Changes to a minibinder for a TetR family transcriptional regulator

The target is a TetR family transcriptional regulator from Pseudonocardiaceae: MGRLTDQTRAQKETTIRAAMDRLLRGEIPPGGKCDVKTLAAASGVTRAALYSTYLHLKEEFERRRDQLREAGVIADPRDAQIDRLKEQVRHLQQRLSTAEQDNADLIAFRTQAVSQLAAQHDEITRLRAALTSANNVRGLASTRDRASARP

The starting minibinder is: SRLELMIELAELPYGANLLILIAYQAYMAAKAEIADVEDEIADMDDDDDDDDDDDIDDLEEELARLKRKKKRIQAKMKELYKQRDMYQALLAAA

Modelled complex:
């Protein structure tokens, strides 16, 4: 009785160790991660068994994983998340800087354009007033000439 | 009369400057739209979400449309600057 249970447990331990060695080398199944859930699935045991019967193997897996992460041999998920956040911040800072520059360019261009348009409008207005005055003088001279020409 | 000619000549660079201002604002709006679409595409690439493939294709088509629009506005502005400079030279000669 106990001998067959011990043989079955030893076979499962060999399978679990092979699976953890694969995960720690970076051989991650599709949809998996370097975690206890994936170790359980890859070795054909339940997660509950890894927290109970095979706890020493779960703890060994976690210890080896943490050592490899600290040594930089495998990626630490926290380091990857930090890197993504740093890149996101850099991207947002660049977007803000570009938007601030574009807004400044728009304001500067509009200010110059409005000043030019105002000066051009004033000159056109001056010319139109001069034209009206010249036409009024001619109209008066023409009326006087008709009034003076009496047959 | 000379005053009527000067008014007609003065209105040409005024009109050109007005069109340049309108075109510049449209150019800057197109530039902003391009940046927004480029950011949206980049966000989708980071997620690697397969059910968004059609959405990415649609956004890339929109990006191409916006880039052509920006290029047309830029070409129109270049022509307007050339016209304005010609009109200003004619006005100065009068």
């Amino acid at each position: 009785m106990g001998r067959l249970t011990d043989q079955t447990r030893a076979q499962k331990e060999t399978t679990i160790r092979a699976a953890m060695d694969r995960l720690l080398r970076g051989e991650i199944p599709p949809g998996g991660k370097c975690d206890v859930k994936t170790l359980a699935a890859a070795s054909g045991v339940t997660r509950a068994a890894l927290y109970s019967t095979y706890l020493h193997l779960k703890e060994e897996f976690e210890r080896r994983r943490d050592q490899l992460r600290e040594a930089g041999v495998i990626a630490d998920p926290r380091d990857a998340q930090i890197d993504r956040l740093k890149e996101q911040v850099r991207h947002l800072q660049q977007r803000l800087s570009t938007a601030e520059q574009d807004n400044a360019d728009l304001i500067a261009f509009r200010t110059q354009a409005v000043s030019q348009l105002a000066a051009q409008h004033d000159e056109i207005t001056r010319l139109r007033a001069a034209l009206t005055s010249a036409n009024n003088v001619r109209g008066l001279a023409s009326t006087r000439d008709r009034a003076s020409a009496r047959p | 009369s000379r005053l009527e000619l000067m008014i007609e000549l003065a209105e040409l660079p005024y009109g050109a400057n007005l069109l340049i201002l309108i075109a510049y604002q449209a150019y800057m709006a197109a530039k902003a739209e391009i940046a927004d679409v480029e950011d949206e595409i980049a966000d989708m690439d980071d997620d690697d979400d397969d059910d968004d493939d059609d959405d990415i294709d649609d956004l890339e088509e929109e990006l191409a449309r916006l880039k052509r629009k920006k290029k047309r506005i830029q070409a129109k502005m270049k022509e307007l600057y050339k016209q304005r400079d010609m009109y200003q030279a004619l006005l100065a000669a009068a």

All structures and binding outcomes here are computer predictions, not measurements.

1. What happens when the binder's Tyr14 changes to Phe and Ile20 to Gly? Both sit in its first helix, where Tyr14 lies against the target's Leu117, Gln120 and Ile124, and Ile20 grazes Phe109. This variant scores far below the starting design, which remains the parent sequence. No reliable bound structure emerges. Glycine may loosen the helix, or the tyrosine hydroxyl may matter.

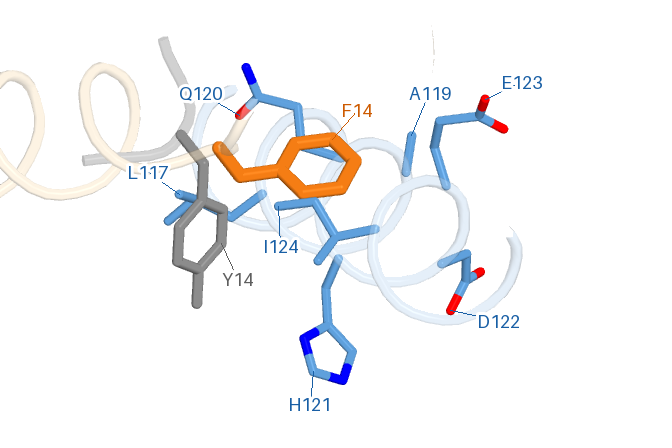
Tyr14 to Phe, overlaid on the parent pose near Leu117, Gln120 and Ile124, with the old side chain gray, the new one orange and target residues blue. Throughout, dashed lines are the polar contacts of just the one model drawn; only those that persist from model to model count as bonds in the text.

2. How does the binder fare with Glu11 to Gln, Tyr14 to Lys and Gln25 to Arg? Glu11 touches the target's Ile124 and forms a salt bridge with Arg128, Tyr14 sits a turn away, and Gln25 brushes Leu106 and Arg110. Predicted binding weakens sharply, leaving the placement uncertain. All three changes add net positive charge, which may suit an arginine-bearing surface poorly.

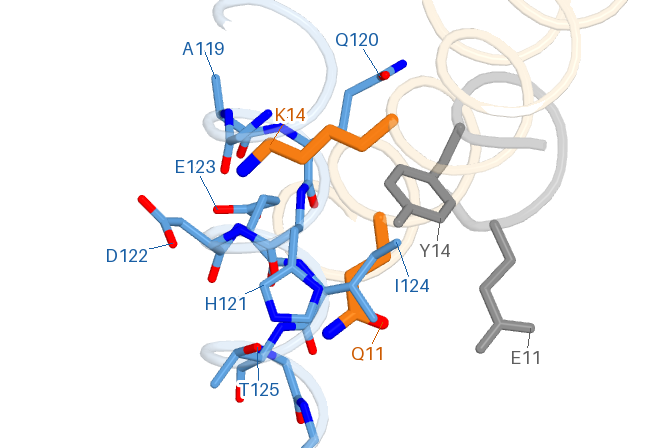
Tyr14 to Lys and Glu11 to Gln, overlaid near the target's Gln120, Ile124 and Arg128.

3. What about Ala30 to Thr, Ala42 to Phe and Asp46 to Met? All lie farther along the first helix, without lasting target contact. The variant scores above the parent sequence and replaces it. Phe42 packs against the target's Glu87, Gln88 and His91, and Met46 against Arg84 and Glu87, while Thr30 stays unengaged. Tyr14 also picks up the target's His121, and Ala35 its Arg95. The larger nonpolar side chains probably extend the interface by covering the carbon-rich parts of polar residues.

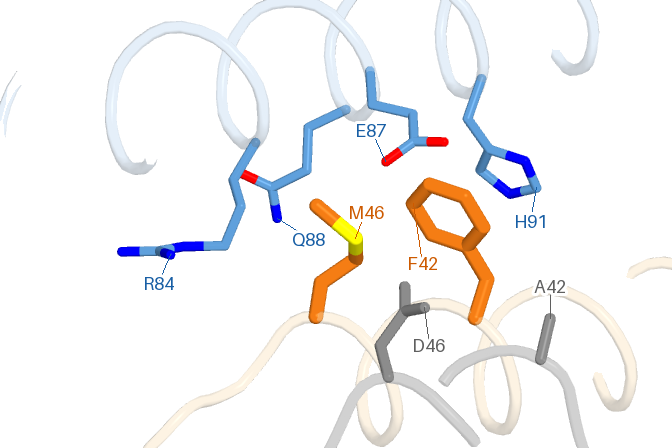
Ala42 to Phe and Asp46 to Met beside the target's Arg84, Glu87, Gln88 and His91.

4. What follows from Tyr14 to Phe, Phe42 to Ser and Tyr81 to Arg? Tyr14 contacts the target from Leu117 to Ile124, Phe42 covers the patch around His91, and Tyr81, in the binder's second helix, skims the target's Phe109. The changes are expected to hurt greatly, and no dependable complex results. Serine is probably too small to replace the ring at 42, though either other change could contribute.

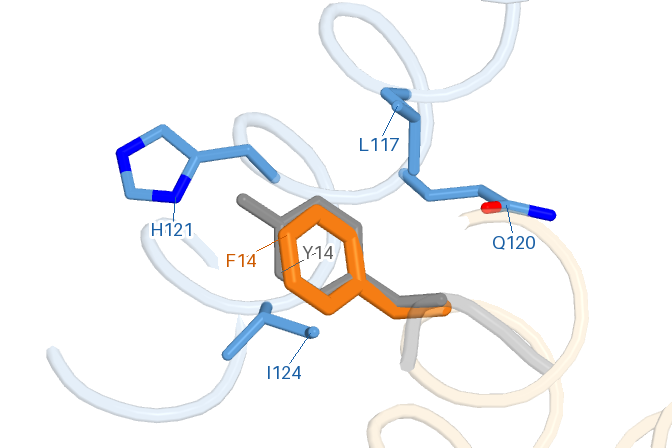
Tyr14 to Phe with the target's Leu117, Gln120, His121 and Ile124.

5. What do Leu3 to Gln, Leu18 to Trp and Leu21 to Glu do? Leu3 rests on the target's Ala130 and Leu131, Leu18 on Leu117, and Leu21 on Phe109, Arg110 and Ala113. Together they are predicted to diminish binding severely, with no clear docking position. Polar groups likely fit poorly at the largely hydrophobic sites of 3 and 21, and tryptophan may crowd 18.

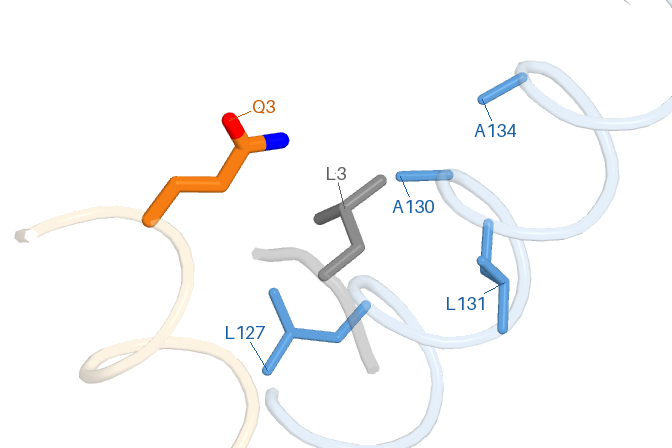
Leu3 to Gln, overlaid near the target's Ala130 and Leu131.

6. How do Leu3 to Ile, Ile7 to Phe and Glu11 to Gln compare? Leu3 and Ile7 share the target's Leu131, Ile7 also meets Leu127 and Arg128, and Glu11 pairs with that arginine. The variant scores well below the parent sequence and cannot be placed with confidence. Positions 3 and 7 stay hydrophobic, so altered shape or the lost charge at 11 may be responsible.

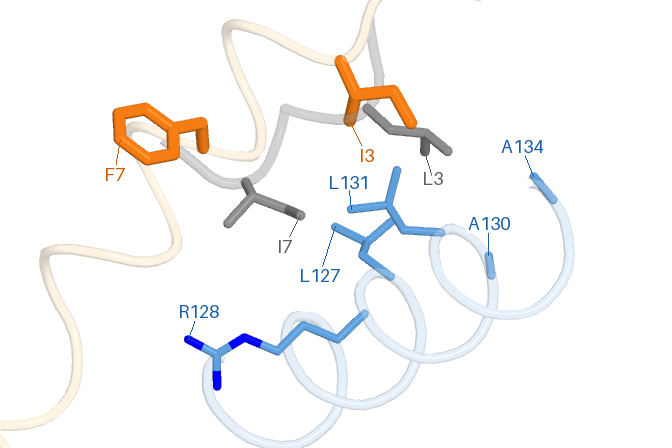
Leu3 to Ile and Ile7 to Phe with the target's Leu127, Arg128, Ala130 and Leu131.

7. What is the effect of Tyr14 to Lys, Asp49 to Gly and Lys71 to Ala? Only Tyr14 steadily touches the target, around Gln120; Asp49 is in a binder loop and Lys71 in the second helix. A large loss of binding is predicted, with no trustworthy structure to explain it. The cause could lie at 14 or in how the other changes affect the fold.

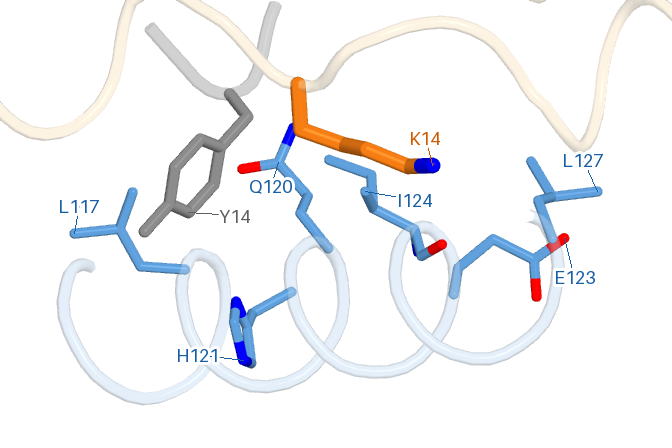
Tyr14 to Lys, overlaid near the target's Leu117, Gln120, His121 and Ile124.

8. What if Ser1 changes to Ile, Ile20 to Phe and Leu21 to Tyr? Ser1, at the binder's tip, lightly touches the target's Leu131, while Ile20 and Leu21 both press on Phe109. This is expected to hurt considerably, and the binding mode becomes unclear. Two adjacent aromatic rings may be too bulky beside Phe109.

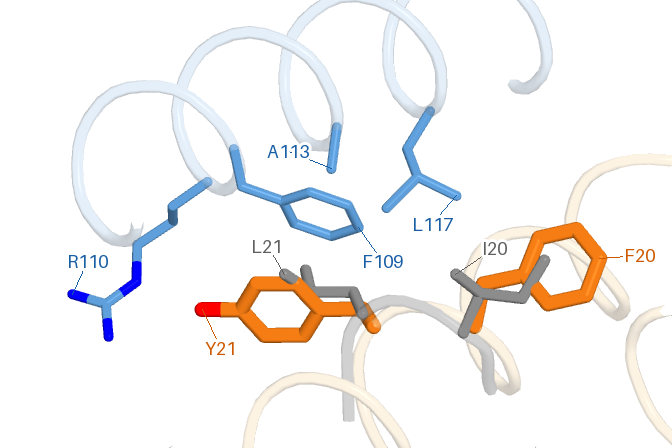
Leu21 to Tyr and Ile20 to Phe, overlaid near the target's Phe109, Arg110 and Ala113.

9. Where do Glu4 to Pro, Leu21 to Phe and Phe42 to Met lead? Glu4 leans on the target's Leu131, Leu21 sits between Phe109 and Ala113, and Phe42 lies by His91. The variant scores far lower, without a convincing bound arrangement. Proline may disturb the helix, and position 21 may favor leucine's shape, but neither change is isolated.

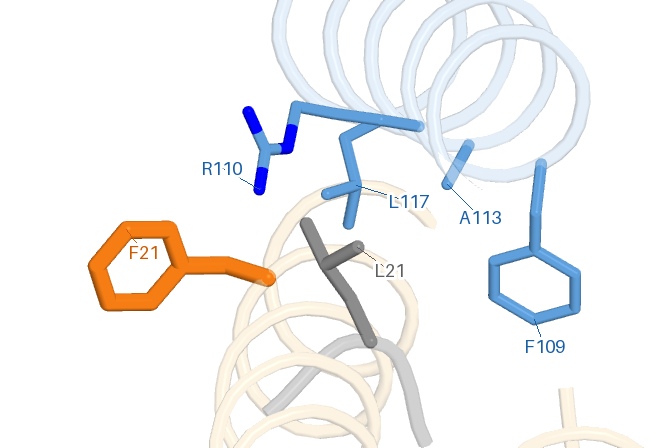
Leu21 to Phe, overlaid near the target's Phe109, Arg110 and Ala113.

10. What comes of Tyr14 to Ile, Tyr24 to Leu and Met46 to Gly? Tyr14 packs around the target's Gln120, Tyr24 on Leu106 and Phe109, and Met46 on Arg84 and Glu87. The combination is predicted to weaken binding greatly and yields no reliable pose. Shrinking three contact residues at once plausibly gives up too much buried surface.

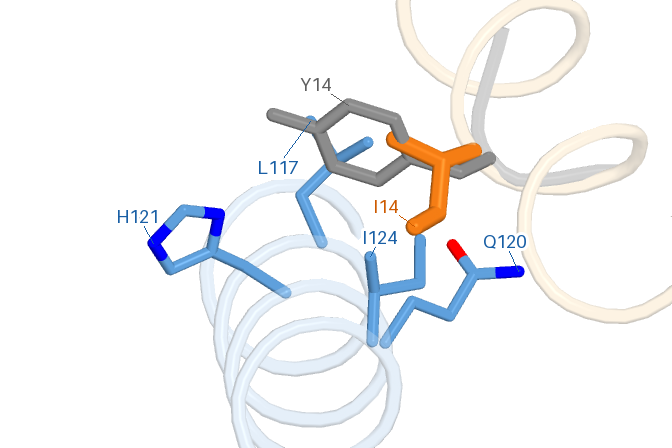
Tyr14 to Ile, overlaid near the target's Leu117, Gln120, His121 and Ile124.

11. How does the binder respond to Ala35 to Gln and Asp36 to Tyr? Both meet the target's Arg95, Ala35 by packing and Asp36 through a salt bridge. The variant scores about level with the parent sequence, which is retained. Gln35 only brushes Arg95 and Thr98, Tyr36 has no lasting contact, and Glu11 loses its packing on the target's Ile124. The salt bridge may be dispensable because the binder's Asp39 also pairs with Arg95.

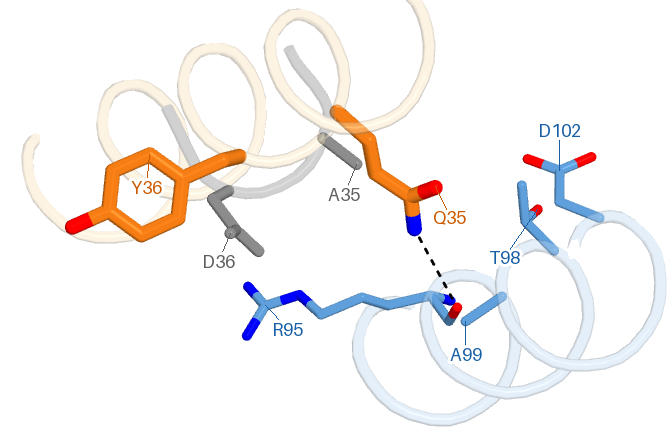
Ala35 to Gln and Asp36 to Tyr near the target's Arg95 and Thr98.

12. What happens with Ile7 to Val and Glu11 to Asp, each one carbon shorter? Ile7 packs among the target's Leu127, Arg128 and Leu131, and Glu11 reaches Ile124 and Arg128. Predicted binding falls steeply. The binder shifts, and neither new residue holds a target contact; Tyr14 also loses the target's His121, and Leu21 its Arg110. Since chemical character is preserved, reach probably matters at one or both positions.

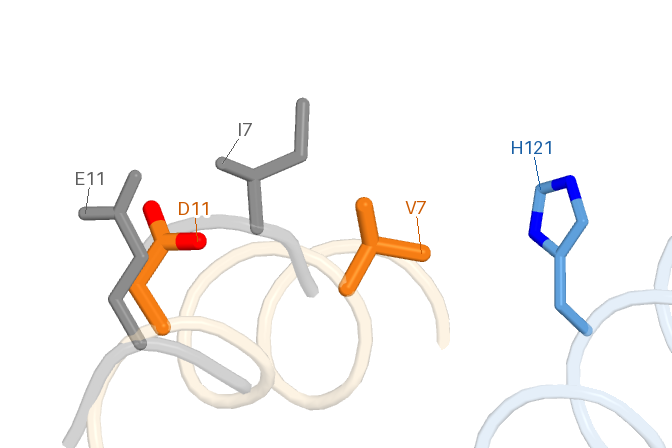
Ile7 to Val and Glu11 to Asp near the target's His121, with the old binder overlaid on the variant's pose.

13. What about Ile7 to Met and Tyr24 to Arg? Ile7 occupies the patch at the target's Leu127 and Leu131, and Tyr24 covers Leu106 and Phe109. The pair is expected to hurt badly, leaving no well-defined complex. Arginine brings charge to a hydrophobic site, and flexible methionine may not reproduce isoleucine's branched fit.

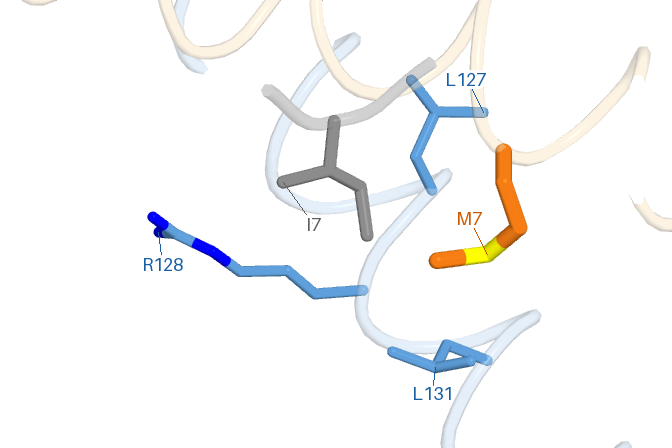
Ile7 to Met, overlaid near the target's Leu127, Arg128 and Leu131.

14. How do Leu5 to Arg and Pro13 to Ala fare? Both are in the first helix, where Leu5 has no steady target contact and Pro13 just grazes the target's Gln120. They are predicted to strengthen binding, and this variant becomes the parent sequence. Arg5 stays unengaged, Ala13 still grazes Gln120, and Tyr14 loses the target's His121, so contacts do not explain the gain. Alanine may steady the helix by restoring the backbone hydrogen-bond donor that proline lacks, and arginine may suit an exposed position.

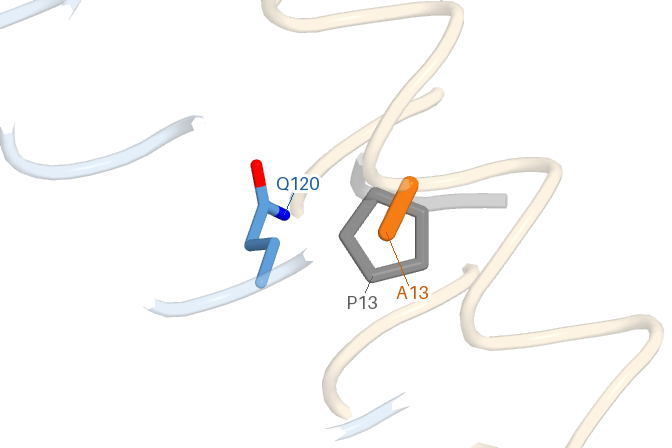
Pro13 to Ala beside the target's Gln120.

15. What do Tyr14 to Lys and Leu18 to Ala do to this parent sequence? Both residues touch the target's Leu117, and Tyr14 also meets Gln120 and Ile124. Predicted binding is essentially unchanged, so the parent sequence stays. Lys14 keeps Gln120 and Ile124, Ala18 hardly reaches Leu117, and Met46 loses a contact with the target's Gln88. Lysine's carbon chain may partly replace the ring; its earlier poor results could reflect the accompanying changes or the older parent sequences.

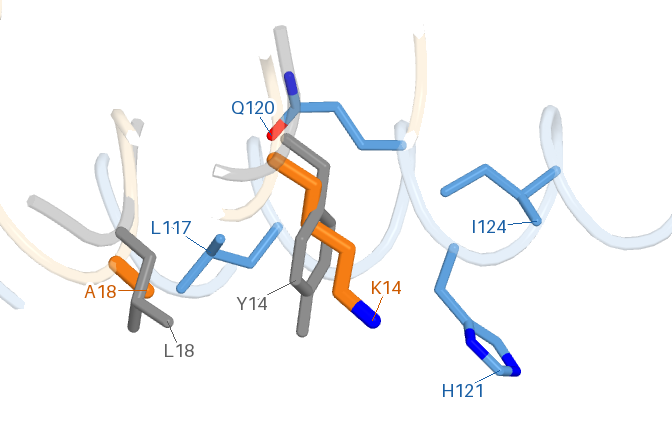
Tyr14 to Lys and Leu18 to Ala with the target's Leu117, Gln120 and Ile124.

16. What results from Leu18 to Ala with Lys76 to Arg? Leu18 rests on the target's Leu117, while Lys76, in the second helix, makes no steady target contact. The variant scores about the same and is not kept. Ala18 only skims Leu117, Arg76 remains unengaged, and Tyr14 loses the target's Ile124. Leucine's packing at 18 appears to contribute little.

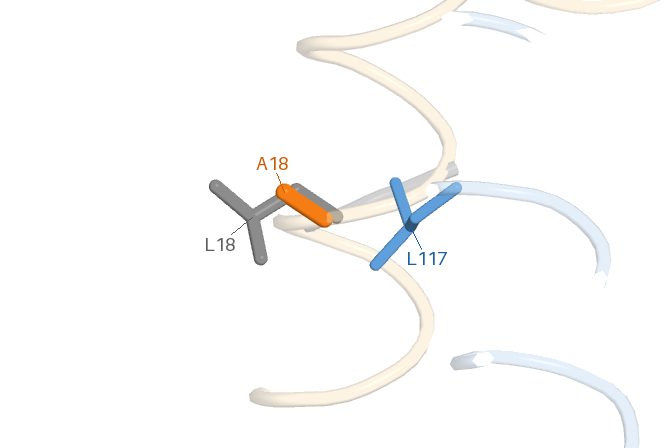
Leu18 to Ala beside the target's Leu117.

17. How does the binder do with Tyr14 to Lys, Leu90 to Gln and Ala94 to Val? Tyr14 contacts the target's Leu117, Gln120 and Ile124; the other two, near the binder's C-terminus, have no steady partner there. The changes are expected neither to help nor to hurt, and the parent sequence stands. Lys14 again packs on Gln120 and Ile124, while Gln90 and Val94 stay unengaged, suggesting that this background does not need a ring at 14.

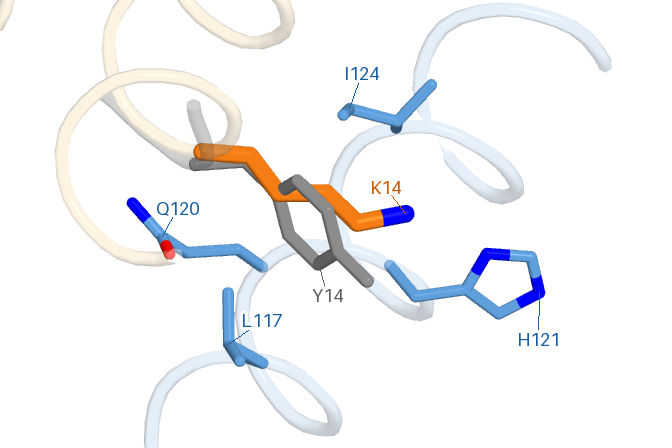
Tyr14 to Lys with the target's Leu117, Gln120, His121 and Ile124.

The best design is variant 14, which scores far above the start and has a confidently predicted interface. It carries Leu5 to Arg, Pro13 to Ala, Ala30 to Thr, Ala42 to Phe and Asp46 to Met: SRLERMIELAELAYGANLLILIAYQAYMATKAEIADVEDEIFDMDMDDDDDDDDDIDDLEEELARLKRKKKRIQAKMKELYKQRDMYQALLAAA

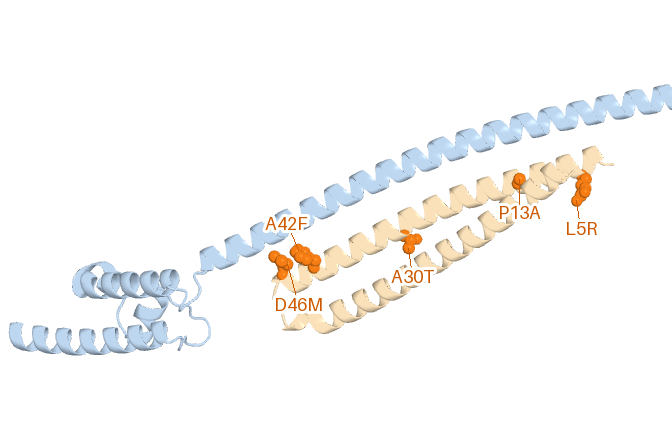
The final complex, with the target pale blue, the binder pale orange and side chains that differ from the start as orange spheres.

The predictions favor one long binder helix running along the target's helical surface from Arg84 to Leu131. At one end, they favor Leu3 and Ile7 against the hydrophobic patch around the target's Leu131, with Glu11 long enough to reach Arg128. In the middle, Ile20, Leu21 and Tyr24 supply nonpolar packing around the target's Phe109. Polar partners stay in place too: binder Asn17 hydrogen-bonds to Gln120, Lys31 pairs with Asp102, and Asp39 with Arg95. At the other end, they favor large nonpolar side chains, Phe42 and Met46, over the target's Arg84 to His91.

In the best design, position 14 tolerates lysine and 18 alanine, and an earlier parent sequence tolerates losing Asp36. The predictions disfavor shortening 7 and 11 together, placing charged or aromatic residues at 21, and introducing glycine or proline into the binding helix. Because every variant combines changes, these preferences are inferred from groups of substitutions.